Engineer: What is the target?

Analyst: It is a protein from Apilactobacillus containing a cold-shock domain, a small fold that typically binds single-stranded nucleic acids.

Engineer: The target sequence is MINGKIDNFNAEHDFGFLKDDDKNKVFFHASAVINKRSKDIAIGQKATYQVAEGKKGLQAVKITILE

The starting design, an 89-residue minibinder, is SEEEEDDEGAPEENVEVDSRVFMDAAMLIFNLLAGKLSARETIRRLRILARKAGRELRRIVRRLIRGVRRGDIAMVKRALERLPLWFMQ

The two are predicted to dock like this:
């Protein structure tokens, strides 16, 4: 599990970026967030997640928002 | 990822470059829609990104540029919706 924060998020378009403690950014789609709907996701929220490799690059999966 | 250079008419797709273009283009539009970046500066930066992008991503970026130039927010939002769909294929 990686610890990070919601670095940016657009609720209307349901995607954004997470940033871990080492400043690595990764794409996420709101559908990968287990415990919150898109409308409840906000910049600065702490999260735990895993990173998976897709065809176009890395994306976050199994995202849990910790608030 | 690989850097391939051929003739001027057939740019090659590079996954690592396209991934970076995707992230940067999305952030530019997020900042534009939030009022943190001007249309002029957004277009300037998107044009740089479009030159680096492979064919499919370049089409989406070019549509973003067109929407911003026209002040057509609906066009910008429709093109923005295509970015995550393209990325998640």
């Amino acid at each position: 599990m990686i610890n990070g924060k919601i670095d940016n998020f657009n609720a209307e378009h349901d995607f954004g970026f997470l940033k871990d403690d080492d400043k690595n950014k990764v794409f996420f789609h709101a559908s990968a967030v287990i415990n919150k709907r898109s409308k409840d996701i906000a910049i600065g929220q702490k999260a735990t997640y895993q990173v998976a490799e897709g065809k176009k690059g890395l994306q976050a999966v199994k995202i849990t928002i910790l608030e | 990822s690989e850097e391939e250079e051929d003739d001027e008419g057939a740019p090659e797709e590079n996954v690592e470059v396209d991934s970076r273009v995707f992230m940067d283009a999305a952030m530019l539009i997020f900042n534009l829609l939030a009022g943190k970046l001007s249309a002029r500066e957004t277009i300037r930066r998107l044009r740089i990104l479009a030159r680096k992008a492979g064919r499919e991503l370049r089409r989406i970026v070019r549509r973003l540029i067109r929407g911003v130039r026209r002040g057509d927010i609906a066009m910008v939002k429709r093109a923005l919706e295509r970015l995550p769909l393209w990325f998640m294929q």

Where is the site?

Analyst: It spans strands bearing the target's F15, F17, F27 and H29, and loops carrying E12, H13, K55 and K56. The binder faces it with helices 1 and 4. All structures and outcomes here are computed, so real binding may differ.

Engineer: What does the first step, A26L+F87Q, do?

Analyst: The calculation strongly disfavors it. Binder A26 rests against target F15 and F17, and binder F87 against target F27, K56, G57 and L58. Leucine may crowd the first spot and glutamine removes a ring from the second, but the variant has no reliable placement to inspect.

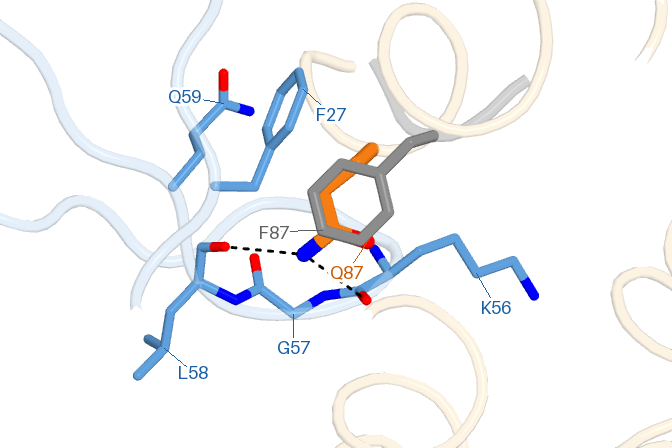
F87Q beside target F27 and K56 through Q59, with the old side chain gray, the new one orange and target residues blue. Here and below, any dashes link polar atoms that lie close in one sampled model; the discussion ignores those that don't recur across predictions.

Engineer: What about M27L+F87D?

Analyst: This is also heavily disfavored, with no dependable binding arrangement. Binder M27 originally lies against target N8 and F17. Leucine keeps it hydrophobic, whereas aspartate at 87 would put a charge by the target's F27 ring. Either substitution could be responsible.

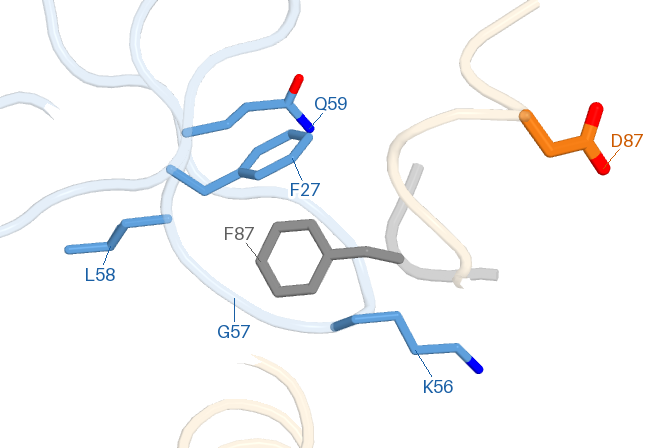
F87D, overlaid on the earlier design's pose, near target F27, K56 and L58.

Engineer: And E56L, in the binder's helix 3?

Analyst: It is strongly disfavored. The glutamate only grazes target K56, and leucine makes no lasting contact, although binder W86 gains a backbone hydrogen bond to that lysine. Lost charge attraction may matter, but the contacts hardly explain so large a drop.

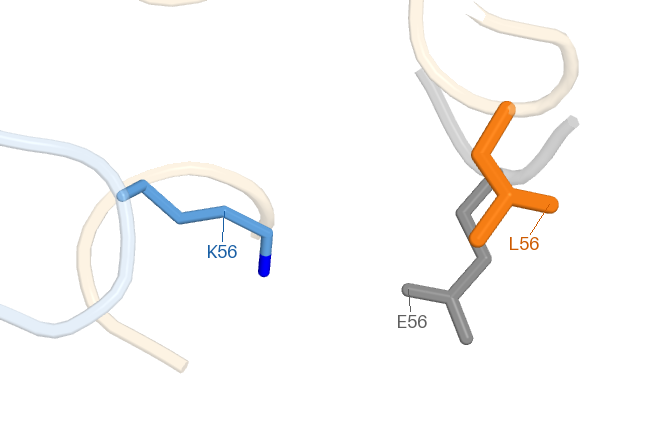
E56L on the binder, with target K56.

Engineer: How does S19D+L80S fare?

Analyst: The calculation goes sharply against it and leaves the docking uncertain. Binder S19 just brushes target K56 and G57, while L80 nestles against target H13 and F15. Serine probably covers those rings poorly, though the new aspartate could also contribute.

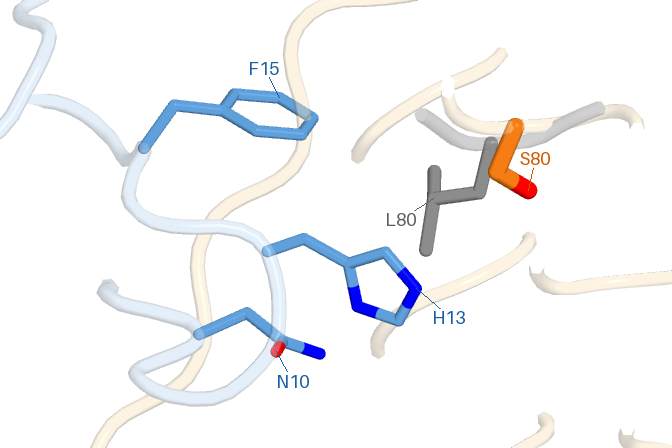
L80S, superimposed on the earlier pose, near target N10, H13 and F15.

Engineer: Suppose the step is M27Q+F87D?

Analyst: That is strongly disfavored, again without a trustworthy placement. Both substitutions make hydrophobic contacts polar, beside target F17 and F27 respectively. Every variant so far lacking the ring at 87 fares badly, but each carries a second change.

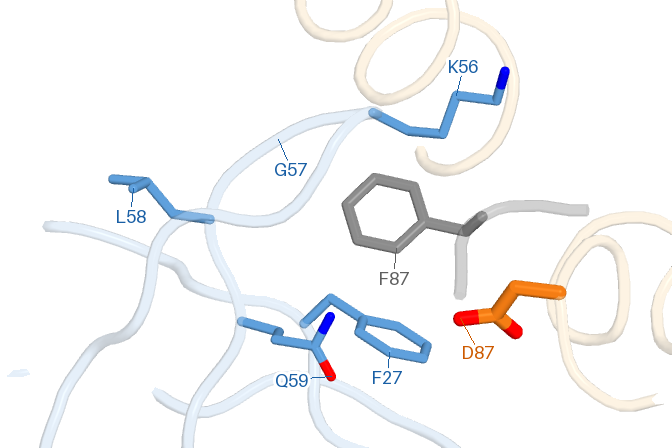
F87D, placed on the earlier pose, beside target F27, K56 and L58.

Engineer: What does M27W do alone?

Analyst: It is disfavored by a wide margin. Methionine fits against target N8 and F17, whereas tryptophan only skims N8 and K25. The large, rigid ring apparently cannot settle where the flexible chain does.

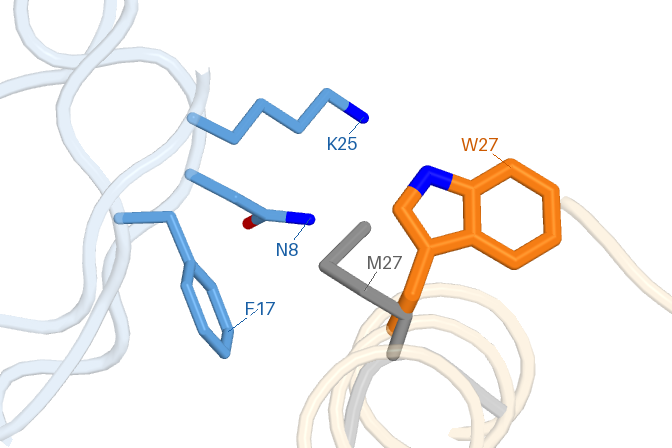
M27W with target N8, F17 and K25.

Engineer: What happens with F30S+E81S?

Analyst: The calculation heavily disfavors the pair, and no clear pose emerges. Binder F30 covers target N10 and F15, and E81 leans on target H13. Two small serines would plausibly leave both patches exposed.

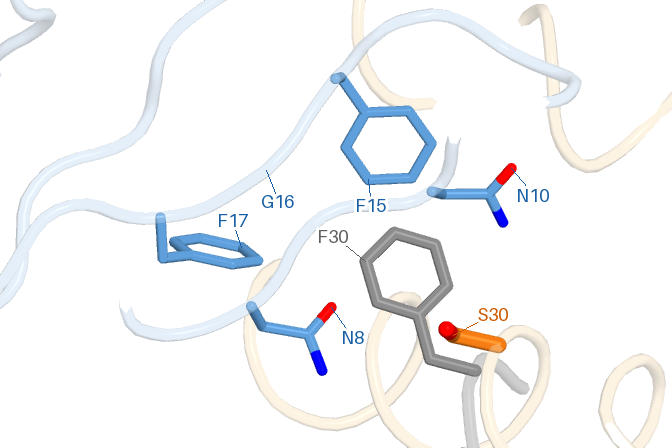
F30S near target N10, F15 and F17.

Engineer: And L33R?

Analyst: It is strongly disfavored. The leucine lightly touches target N10, and arginine holds no steady contact. Binder K77 also loses its packing and backbone hydrogen bond with target H13, suggesting that a peripheral substitution can unsettle contacts on another helix.

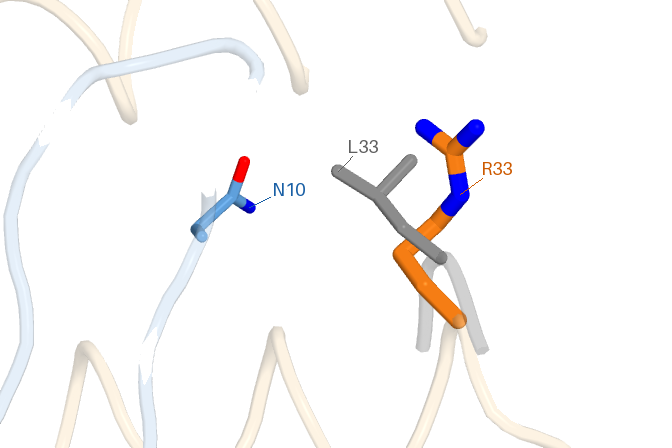
L33R with target N10.

Engineer: How about V15E on the binder?

Analyst: It is disfavored, though less severely. Valine and glutamate both lie against target K56, but no salt bridge appears despite the opposite charges. The contacts leave the decline unexplained.

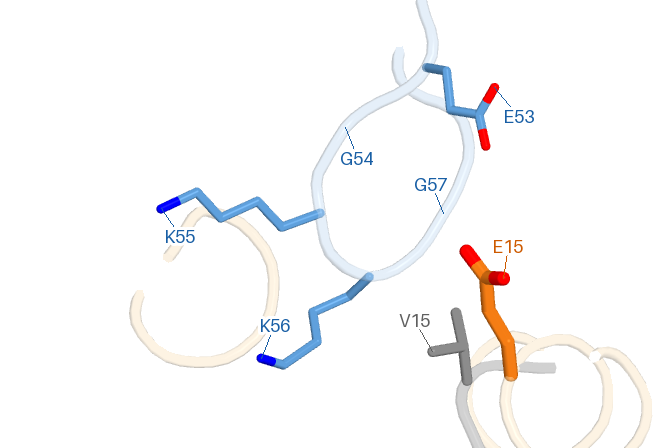
V15E beside target E53 through G57.

Engineer: What comes of L80Q+W86F?

Analyst: The pair is strongly disfavored, and its position on the target is unresolved. Glutamine replaces a hydrophobic contact with target H13 and F15, while phenylalanine offers target K56 a smaller ring than tryptophan. Their effects cannot be separated.

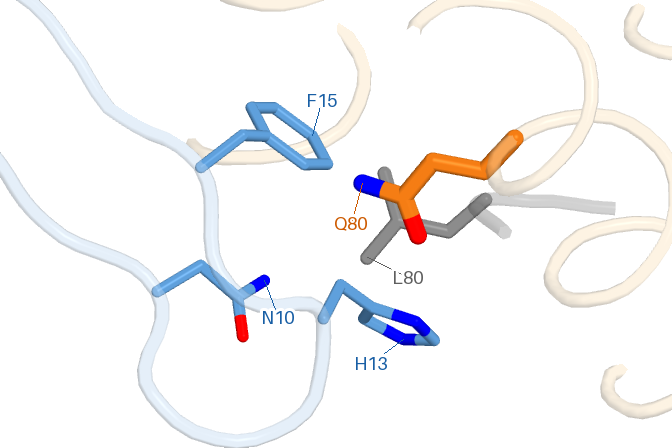
L80Q near target N10, H13 and F15.

Engineer: What about P84T?

Analyst: The calculation disfavors it sharply. Threonine touches target F15 and F27 as proline does, but binder K77 loses its backbone hydrogen bond to target H13, E81 leaves H13, and F87 leaves target L58. Helix 4 may sit differently.

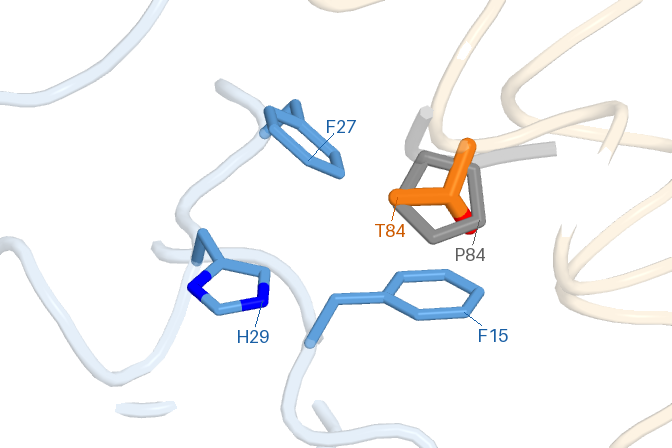
P84T with target F15, F27 and H29.

Engineer: How does M27E+F87Y turn out?

Analyst: It is favored, and replaces the start as the best design so far. Binder E27 keeps contact with target F17 and forms a salt bridge with K25, despite the like charge of target D7 nearby. Binder Y87 stays against target F27, K56 and G57, reaches Q59 and hydrogen-bonds to the L58 backbone. Binder E81 loses touch with target H13. Each substitution adds a polar partner while retaining packing, so either could explain the gain.

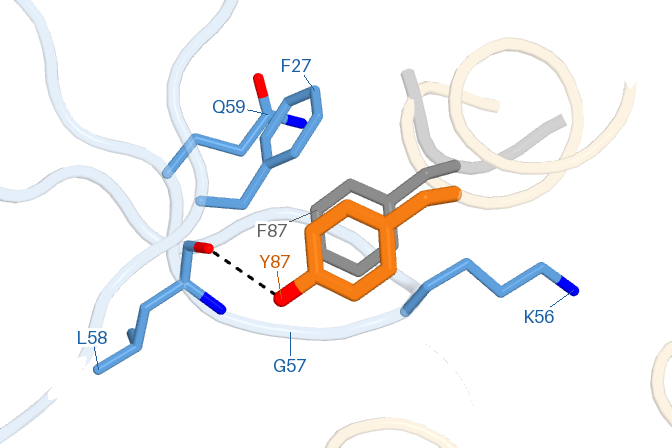
F87Y among target F27 and K56 through Q59.

Engineer: With those carried forward, what does P84K do?

Analyst: The calculation favors it, making this the best design so far. Lysine retains proline's contacts with target F15 and F27, adds H29 and hydrogen-bonds to the H13 backbone. Binder F22 and E81 regain target F15 and H13, respectively. The long chain seems able to cross the rings and still deliver its amine to a partner.

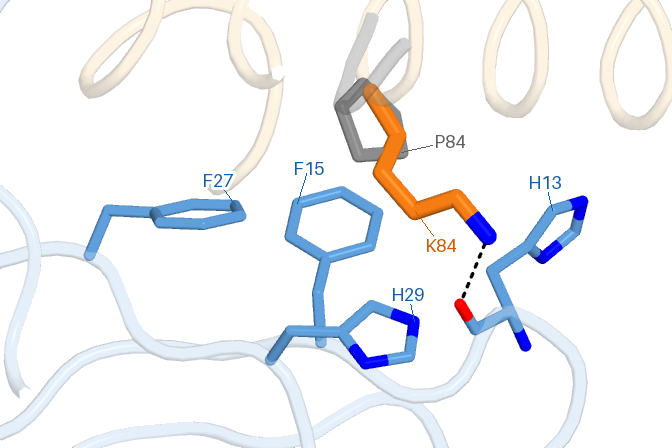
P84K with target H13, F15, F27 and H29.

Engineer: And K84T on that design?

Analyst: It is heavily disfavored. Threonine keeps target F15 and F27 but loses H29 and the hydrogen bond to H13. Binder F22, E27 and K77 also lose contacts. Threonine trails proline too, so its branched, polar shape may be a problem as well as its short reach.

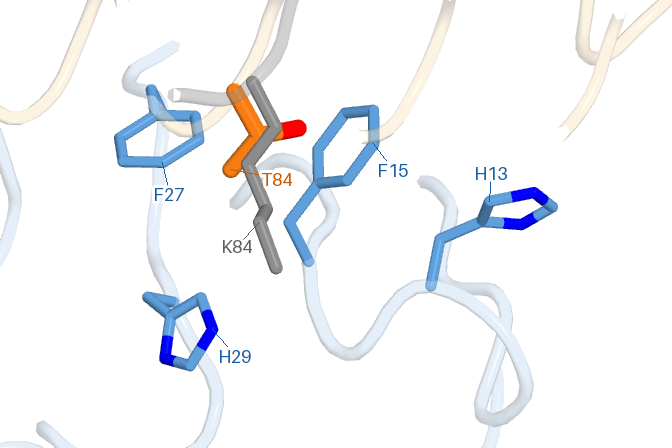
K84T with target H13, F15, F27 and H29.

Engineer: What does M23N+F30Q give?

Analyst: A strongly disfavored design. At binder position 23, asparagine keeps target F17 but loses K25. Binder F30 by now spans target N8, F9, N10, F15, G16 and F17; glutamine hydrogen-bonds to N10 but gives up F9, G16 and F17. Binder F22 and E27 also lose ring contacts. One hydrogen bond seemingly cannot repay that much packing.

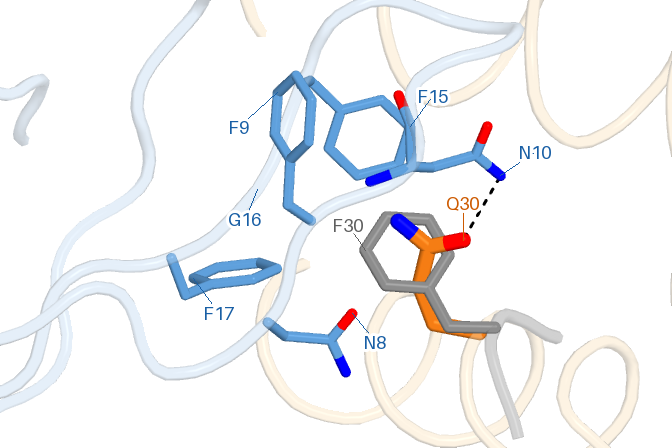
F30Q against target N8 through N10 and F15 through F17.

Engineer: What about F30Y+K77V?

Analyst: The calculation disfavors it. Tyrosine hydrogen-bonds to the target's F15 backbone but loses G16 and F17. Valine still touches target H13, without lysine's backbone hydrogen bond there or its salt bridge to target E12. Binder F22 and E81 shed contacts too. Either substitution may be costly.

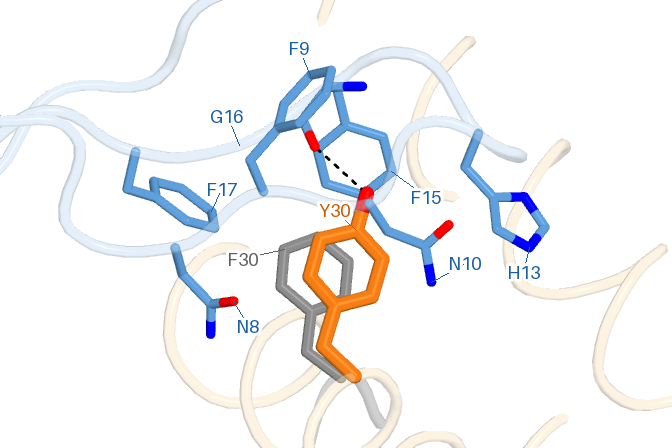
F30Y near target N10, H13, F15 and F17.

Engineer: And S19Y+M23Y?

Analyst: This step is disfavored as well. Binder Y19 goes beyond serine's faint contact, resting on target G57 and hydrogen-bonding to the K25 backbone. Binder Y23 keeps methionine's partners, target F17 and K25. These contacts do not account for the decline.

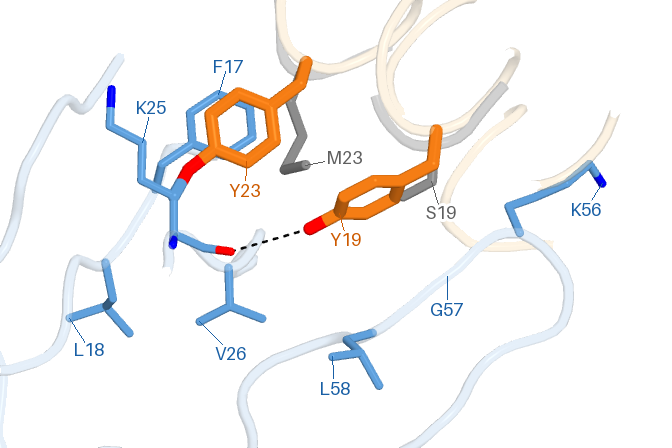
S19Y+M23Y near target F17, K25 and G57.

Engineer: Which design is best overall?

Analyst: The one carrying M27E+P84K+F87Y, which the calculation strongly favors over the start, with a confidently predicted interface. Its sequence is SEEEEDDEGAPEENVEVDSRVFMDAAELIFNLLAGKLSARETIRRLRILARKAGRELRRIVRRLIRGVRRGDIAMVKRALERLKLWYMQ

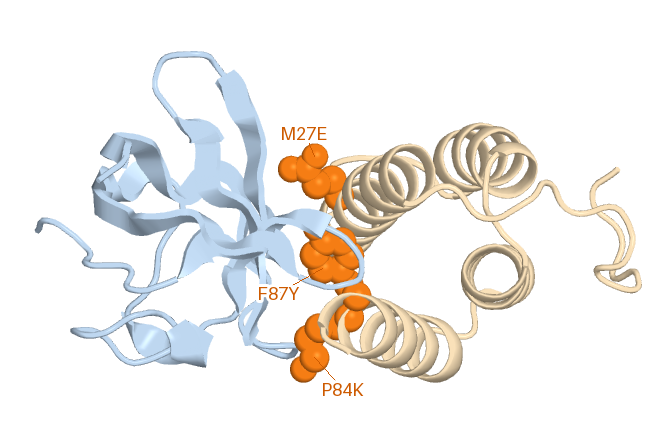
The final complex, with the target pale blue, the binder pale orange and side chains differing from the start as orange spheres.

Engineer: What does this target want from a binder?

Analyst: The predictions favor hydrophobic cover over the target's F15, F17 and F27, supplied by binder F22, M23, A26, F30, L80 and M88, with W86 against target K56. They also favor side chains that both pack and reach a polar partner. On the binder, that means glutamate at 27 for target K25, lysine at 77 for E12 and H13, lysine at 84 for the H13 backbone, and tyrosine at 87 for the L58 backbone.

They disfavor tryptophan at binder position 27, threonine at 84, and the peripheral substitutions V15E, L33R and E56L. Nonaromatic polar replacements at 30, 80 and 87 also look best avoided, though that evidence comes only from paired substitutions.